Target, a DUF4242 domain-containing protein (possibly just one domain) from an unclassified Variovorax: MPRYLVERTFPEGLEIPVTDVGARACGMVIANNAKRGVTWVHSYVSKDHRKSFCVYDSPNPEAIRETAGDNSLPVDTITEVTVLDPYFYRA

Starting nanobody (VHH): QVQLVESGGGLVQSGDSLRLSCTASGRDSRIFLMGWYRQAPGKRRELVADIDNRGSAKYADSVKGRFTISRDNTKDTVYLQMNSLKPEDTAVYYCNAYILAKEKDYWGKGTQVTVSS

The predicted pose of the binder on its target:
Amino acid sequence: MPRYLVERTFPEGLEIPVTDVGARACGMVIANNAKRGVTWVHSYVSKDHRKSFCVYDSPNPEAIRETAGDNSLPVDTITEVTVLDPYFYRA
Amino acid sequence: QVQLVESGGGLVQSGDSLRLSCTASGRDSRIFLMGWYRQAPGKRRELVADIDNRGSAKYADSVKGRFTISRDNTKDTVYLQMNSLKPEDTAVYYCNAYILAKEKDYWGKGTQVTVSS
Repeated sequence: MPRYLVERTFPEGLEIPVTDVGARACGMVIANNAKRGVTWVHSYVSKDHRKSFCVYDSPNPEAIRETAGDNSLPVDTITEVTVLDPYFYRA
Repeated sequence: QVQLVESGGGLVQSGDSLRLSCTASGRDSRIFLMGWYRQAPGKRRELVADIDNRGSAKYADSVKGRFTISRDNTKDTVYLQMNSLKPEDTAVYYCNAYILAKEKDYWGKGTQVTVSS
């Protein structure tokens, strides 16, 4: 399954509350993504909370753009990526 | 800023129905999730029902089959139809809206629902 890095910009910033509402919304996002074969791996958020860097496994970038529409999320770029992990290089 | 205005609360008898509504105003941001929470005196606030922008709903077990949530995205309004009300449903009902693109929720001031036996 190809892996993608998705960059998003939030001009007003993300608050990122760890609340019951946030957890409920996260579950709905995961379900919406799964309907299109898109699996969320994890995300990074910039210190100023204005950019996110989301990692997905997806059949193609079009599925990612469709899930962004489903979830009303912006998309700046979608870049196909592979993983480099220091563990791969242990002697 | 998103502002939420609830309406439809009141005093009713056991077995009656009420319909709550909540309208969001004040911003262009799309609201991902809207819902209703309730809090009785001395109790924790609990989810009653919520519904996402695509119409997918979830209900607390205690209200399944009696309450129905619906949403009009063109008016940014969520409705809660409460049938077969019980005294245990007595609480302040709070509207909640969650904007995924801000990862932020907003709360109404609440509306009292009182169900007498």

The site on the target combined helices and loops. The helices supplied a largely nonpolar face (Val21, Gly22, Ala25, Met28, Val29), along with Arg24, Asn32, Asp70 and Asn71. The loops supplied Phe10, Glu12 through Glu15, Val18, Ser72 and Leu73. All structures and binding effects here were a prediction model's presumably reasonable guesses, and none was measured. Numbering runs sequentially along each chain, without an antibody scheme. Mutations always refer to the binder, and each mutant was built on and compared with the working design, the best up to that point.

The first mutant was R54N+D105W. Arg54 in CDR2 formed a salt bridge with target Asp70, close to the like-charged target Arg36, and Asp105 in CDR3 lay against target Val21. With these mutations engineered in, the target was predicted to find the binder a looser partner. No reliable pose emerged, so there were no new contacts to explain the loss.

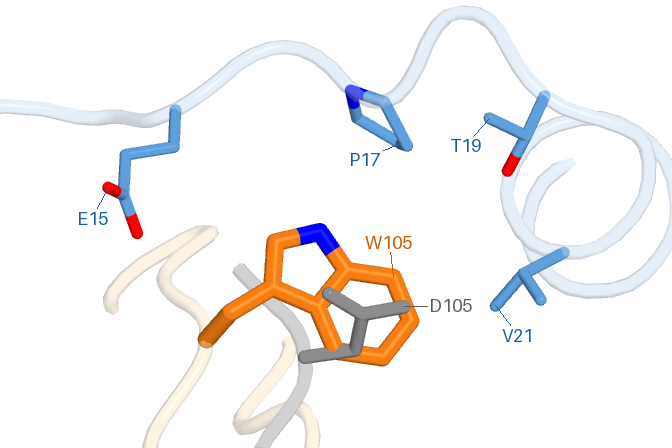
D105W near target Glu15, Pro17, Thr19 and Val21, with the old side chain gray, the new one orange and target residues blue. Each close-up shows one of several predicted models, with close polar atoms joined by dashes; the text goes by what most predictions agree on, which may be fewer bonds.

R27Y+F32I changed two CDR1 residues. Arg27 had no consistent partner, while Phe32 rested on target Ala25, Met28, Val29 and Asn71. Applied to the working design, the pair disfavored predicted binding. The mutant could not be placed with confidence, but isoleucine may have been too small to cover the ring's patch.

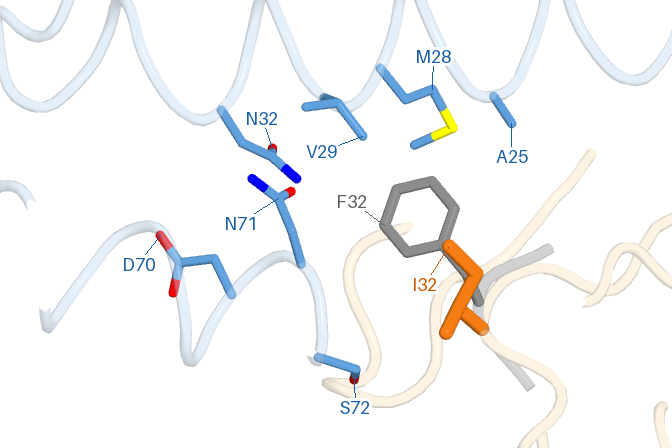
F32I beside target Ala25, Met28, Val29 and Asn71.

Y98F+K104R made conservative changes in CDR3, where Tyr98 covered target Val21, Gly22 and Ala25 and Lys104 paired with target Glu15. The modelled complex bound less tightly than the working design. Its pose was uncertain, leaving open whether the lost hydroxyl or the larger cation mattered.

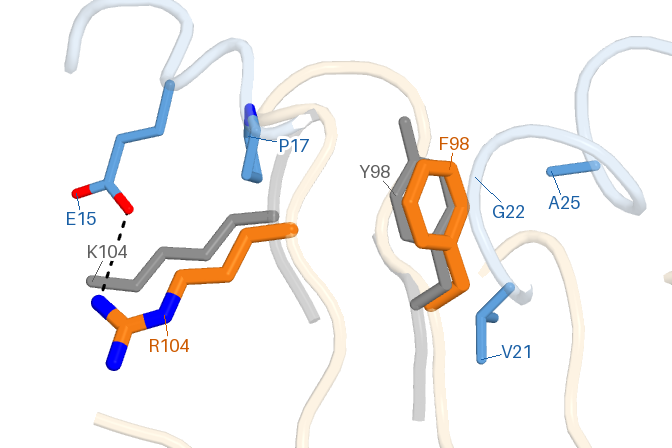
Y98F and K104R with target Glu15, Val21, Gly22 and Ala25.

F32K+K58W+K104V replaced the ring on the target's helical face, the CDR2 lysine against target Arg24 and the partner of target Glu15. With these, the computed complex seemed more loosely bound. No dependable structure resulted. Putting a charge on a nonpolar patch and removing a salt bridge were both plausible costs.

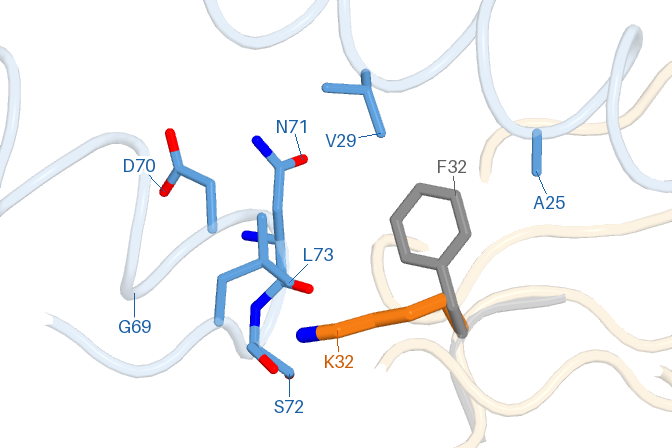
F32K laid onto the earlier design's pose, near target Ala25, Val29 and Asn71.

F32A+D50Y+K104N altered the same ring and two salt bridges, from CDR2 Asp50 to target Arg24 and from Lys104 to target Glu15. Given these mutations, the binder was expected to bind worse. Its placement was unresolved, though alanine offers little surface and neither of the other replacements is charged.

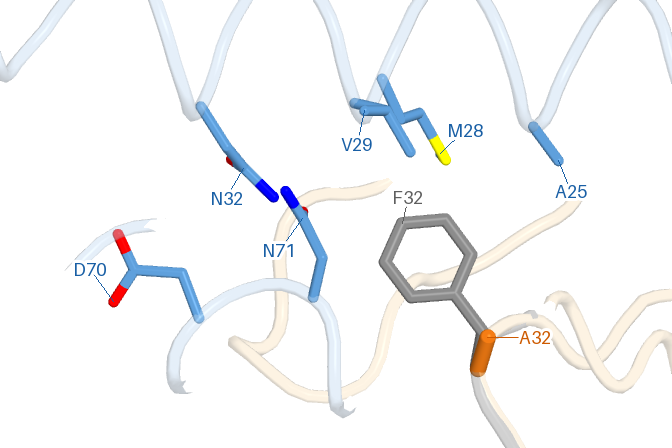
F32A laid onto the earlier design's pose, near target Ala25, Met28 and Val29.

D50T+N96V+A101L changed the partner of target Arg24 and two CDR3 residues, Asn96 on target Val21 and Ala101 on target Phe10. Predicted affinity went down. Without a credible pose, a lost ion pair could not be told apart from crowding in CDR3. The starting sequence remained the working design.

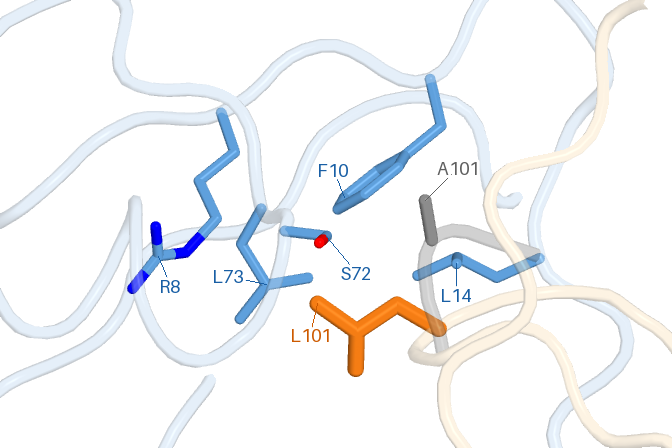
A101L laid onto the earlier design's pose, near target Phe10, Leu14 and Leu73.

D28T+R54L+E103M touched all three CDRs. Asp28 had no stable contact, Arg54 paired with target Asp70, and Glu103 lay on target Leu14 and Ile16, sharing a backbone hydrogen bond with the latter. The target was predicted to find this mutant a tighter partner, and it became the working design. Thr28 hydrogen-bonded to target Glu12, Leu54 lay against Asp70, and Met103 kept only the Leu14 contact. Removing two carboxylates near an acidic target loop may have helped, although no mutation was isolated.

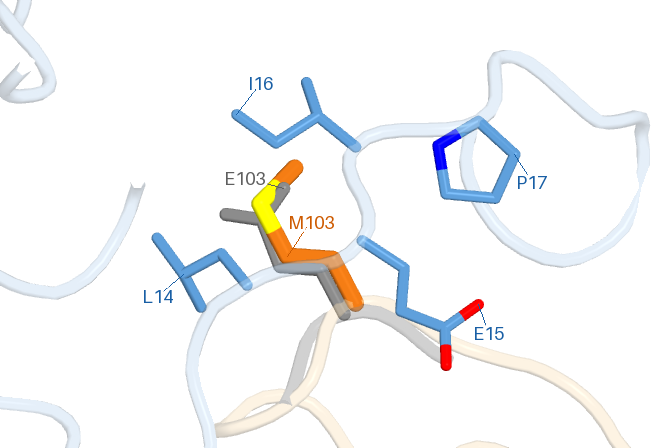
E103M beside target Leu14, Glu15 and Ile16.

Next came D52N+L54V+K102R. Asp52 in CDR2 touched target Met28 and hydrogen-bonded to target Asn32, Leu54 met target Asp70, and Lys102 in CDR3 made a backbone hydrogen bond with target Glu15. The combination disfavored binding in the model. Arg102 added salt bridges to target Glu12 and Glu15 and a hydrogen bond to the Gly13 backbone. However, Asn52 lost the bond to Asn32 and Val54 only grazed the target, so a weaker CDR2 contact may have outweighed those gains.

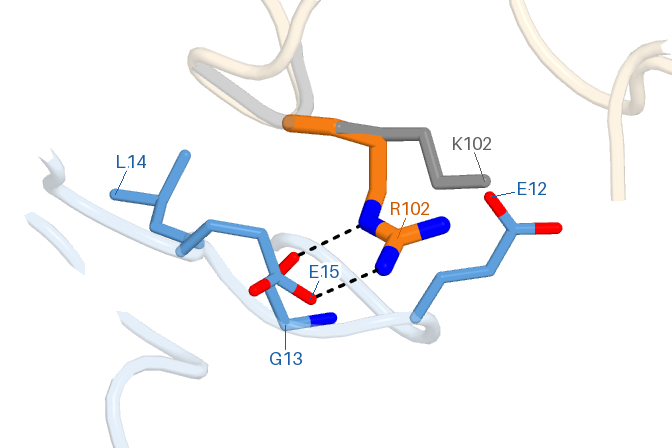
K102R against the target loop from Glu12 to Glu15.

F32L+Y98T replaced both aromatics on the target's helical face, which together spanned Val21 to Val29. The complex was predicted to bind far less tightly than the working design. No trustworthy pose was found. Shrinking both side chains probably left much of that nonpolar surface uncovered.

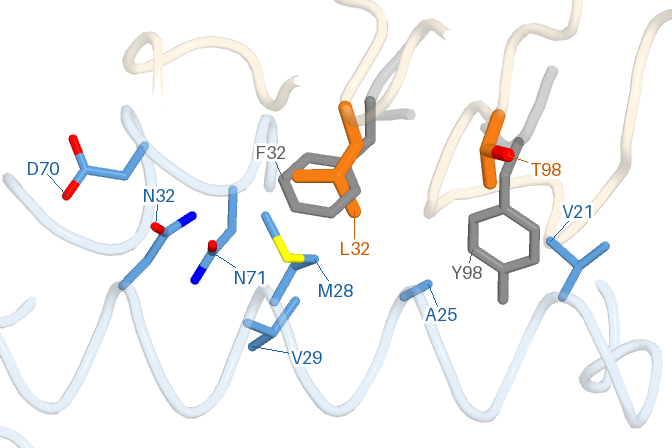
F32L and Y98T over target Val21, Ala25, Met28 and Val29.

R30P+K102R changed Arg30 in CDR1, which touched target Ser72, and Lys102, with its backbone bond to target Glu15. The modelled complex seemed more tightly bound, and both mutations were carried forward. Pro30 kept the Ser72 contact and may have stiffened CDR1. Arg102 retained the backbone bond, lay against target Glu12, bonded to the Gly13 backbone and formed a salt bridge with Glu15. Its guanidinium apparently suited this acidic loop, which cast further suspicion on the earlier D52N+L54V.

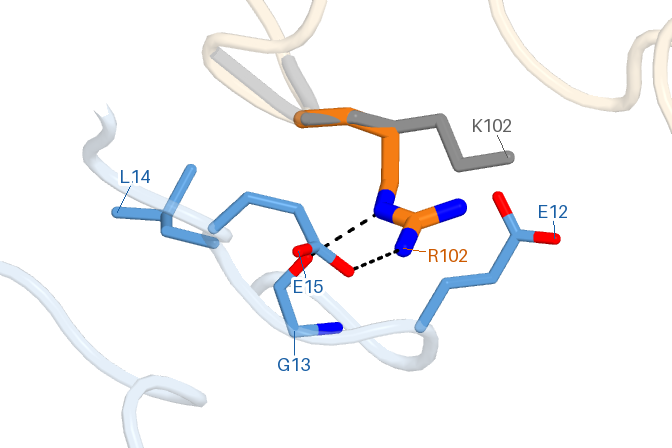
K102R with target Glu12, Gly13, Leu14 and Glu15.

D52V+R102Y replaced Asp52, on target Met28, and the arginine engaging the target's acidic loop. Given this pair, the binder was expected to bind far worse. Val52 still touched Met28, and Tyr102 kept the Glu12 contact and the backbone bond to Glu15, but the salt bridge and Gly13 bond disappeared. Binder Thr28 and Leu33 also lost packing on Glu12 and Met28, respectively. The missing cation was a likely contributor, though valine's share was unknown.

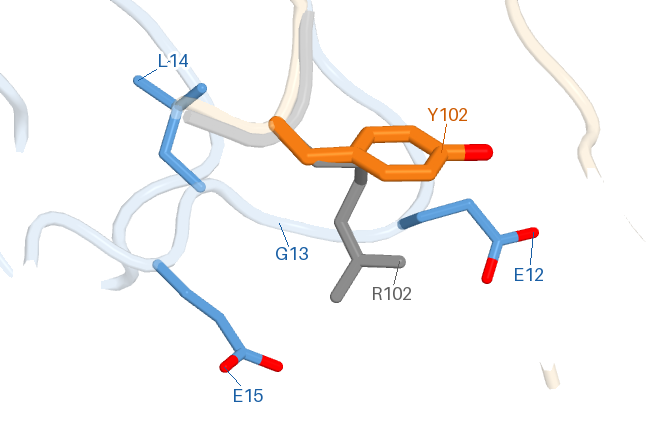
R102Y beside target Glu12, Gly13 and Glu15.

L54R alone restored the original arginine where leucine lay against target Asp70. Predicted affinity stayed about the same, and Leu54 was retained. Arg54 regained its salt bridge with Asp70 but again approached target Arg36, so attraction and repulsion may have cancelled. This suggested that the earlier three-mutation gain owed more to D28T or E103M.

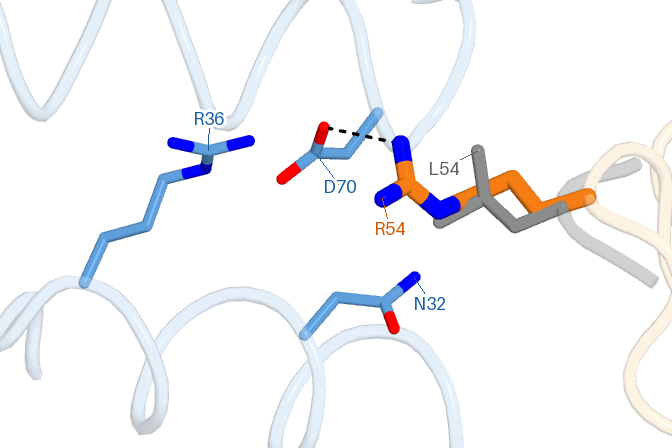
L54R near target Asn32, Arg36 and Asp70.

L54R+R102H repeated that change at target Asp70 and also replaced the arginine bound to target Glu12, Gly13 and Glu15. The target was predicted to find this a looser partner. His102 hydrogen-bonded to Glu12 but lost the Glu15 salt bridge and Gly13 bond, and binder Thr28 stopped packing on Glu12. Since L54R alone was about neutral, the shorter, mostly uncharged histidine was the probable cause.

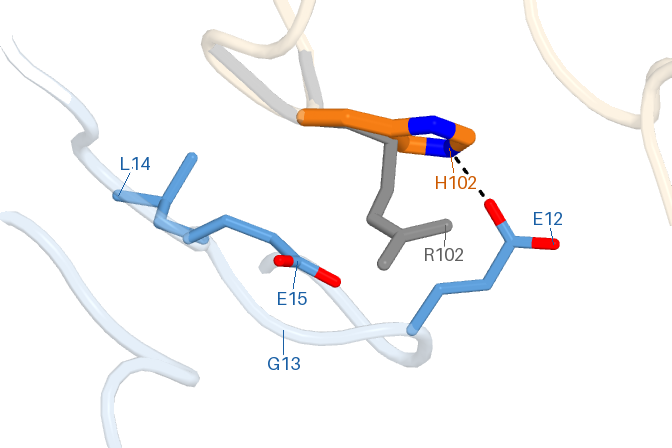
R102H with target Glu12, Gly13 and Glu15.

In S29L+K58D, Ser29 of CDR1 only brushed target Glu12, and Lys58 sat against the like-charged target Arg24. Applied to the working design, the pair favored predicted binding and was kept. Leu29 packed against Glu12 and Asp58 formed a salt bridge with Arg24, while binder Thr28 lost its packing on Glu12 and binder Asn53 its bond to target Ser72. Turning repulsion into attraction was a plausible explanation, although K58D was not tested alone.

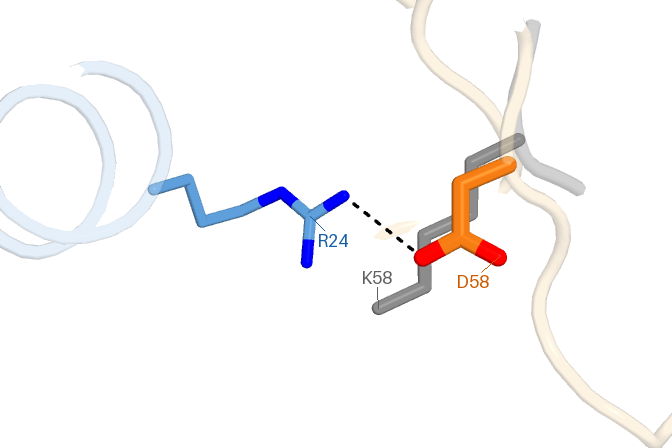
K58D facing target Arg24.

D52M changed an aspartate that by then made only glancing contact with target Met28 and Asn32. The complex was computed to bind more tightly, and this mutant became the working design. Met52 settled against Met28, although binder Leu33 lost contact with target Ala25. A long, flexible, nonpolar side chain probably fitted the target methionine better than a short acid did.

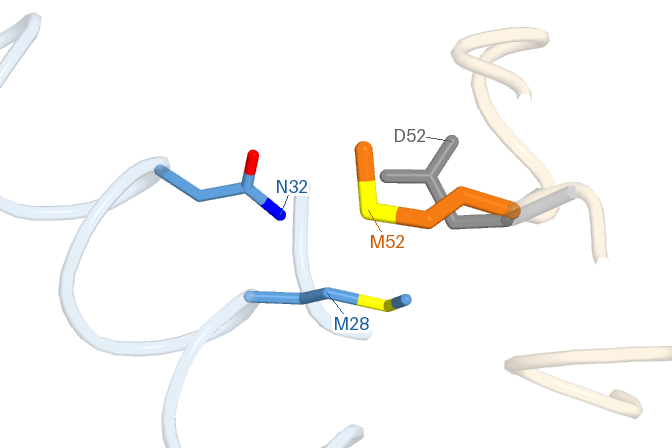
D52M beside target Met28 and Asn32.

L29V+D50N+L100M altered Leu29 on target Glu12, Asp50 paired with target Arg24, and CDR3 Leu100 on target Val29, Asn71 and Leu73. With these, the modelled complex seemed more loosely bound. Val29 of the binder had no lasting contact, and Met100 traded Asn71 for target Ala25. Asn50 hardly reached the target, and binder Asp58 lost its salt bridge too. Leaving Arg24 without either ion pair was the likeliest cost.

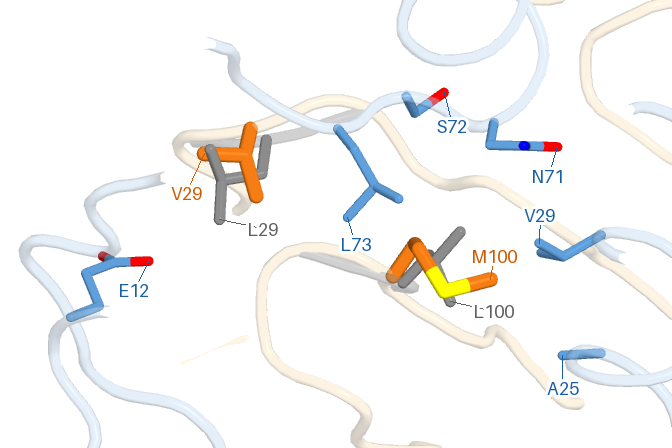
L100M and L29V with target Glu12, Ala25, Val29 and Leu73.

L29S+L33I+A101D changed Leu29 on target Glu12, CDR1 Leu33 on target Met28 and Ala101 on target Phe10. Given these mutations, the binder was expected to bind far worse. Ser29 scarcely met Glu12, Ile33 touched both Ala25 and Met28, and Asp101 stayed against Phe10. The contacts changed little, but pressing a carboxylate against an aromatic ring in an acidic region may have been costly.

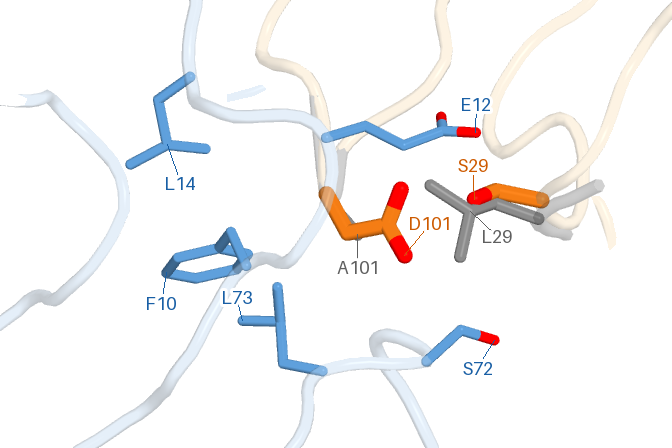
A101D and L29S near target Phe10, Glu12 and Leu14.

L29T+D105S replaced the leucine on target Glu12 and the aspartate on target Val21. Predicted affinity went up, and both were adopted. The contacts did not explain this: Thr29 had no regular partner, Ser105 only skimmed Val21, and framework Tyr37 lost touch with it. Removing a charge beside the nonpolar valine may have helped.

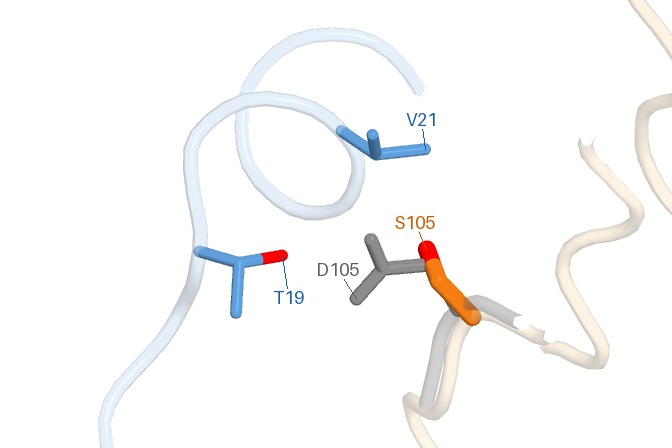
D105S near target Thr19 and Val21.

F32L+K104Y replaced the ring on target Ala25, Met28, Val29 and Asn71 and the lysine paired with target Glu15. The target was predicted to find this a far looser partner. Leu32 reached only Asn71, and Tyr104 touched Glu15 without a salt bridge. Binder Leu100 lost target Val29, and Thr28 lost its bond to target Glu12. New contacts from Leu33 to target Ala25 and Arg102 to Glu12 apparently could not make up for the uncovered helix and lost ion pair.

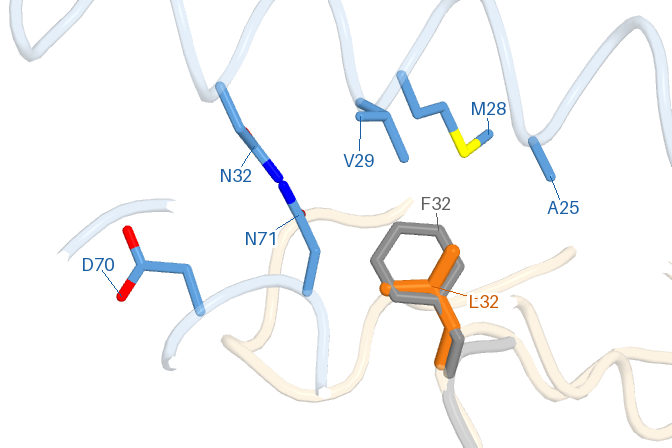
F32L beside target Ala25, Met28, Val29 and Asn71.

The best design was the L29T+D105S mutant, which had a confidently modelled interface and was predicted to bind far better than the start. Relative to the start it carried D28T+S29T+R30P+D52M+R54L+K58D+K102R+E103M+D105S.

Final sequence: QVQLVESGGGLVQSGDSLRLSCTASGRTTPIFLMGWYRQAPGKRRELVADIMNLGSADYADSVKGRFTISRDNTKDTVYLQMNSLKPEDTAVYYCNAYILARMKSYWGKGTQVTVSS

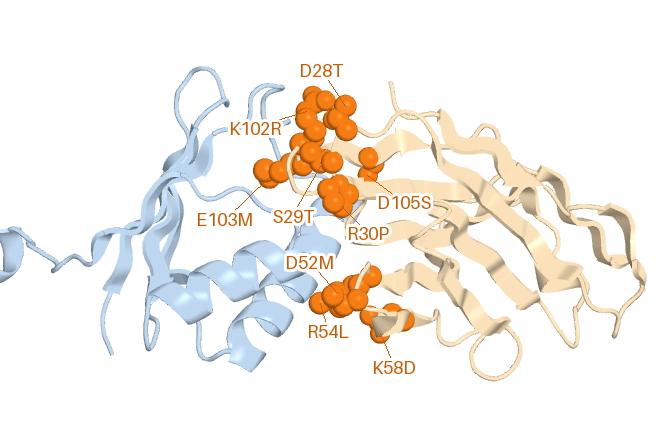
The whole final complex, with the target pale blue, the binder pale orange and side chains that differ from the start as orange spheres.

Overall, the predictions favored broad cover of the target's helical face by binder Phe32 and Tyr98, supported by Leu33, Leu100 and Trp107, with a long nonpolar Met52 against target Met28. Around that face they favored complementary charges: Asp50 and Asp58 for target Arg24, and Arg102 and Lys104 for the target's Glu12 to Glu15 loop. They also favored uncharged residues at binder positions 28, 103 and 105, while position 54 accepted leucine or arginine about equally.

The changes to avoid, by these predictions, were shrinking Phe32 or Tyr98, neutralizing Asp50, replacing the cations at 102 or 104, and putting bulk or an acid at Ala101. Most of that evidence came from combined mutations, so it was firmest for Met52, the tolerance at 54 and arginine over histidine at 102.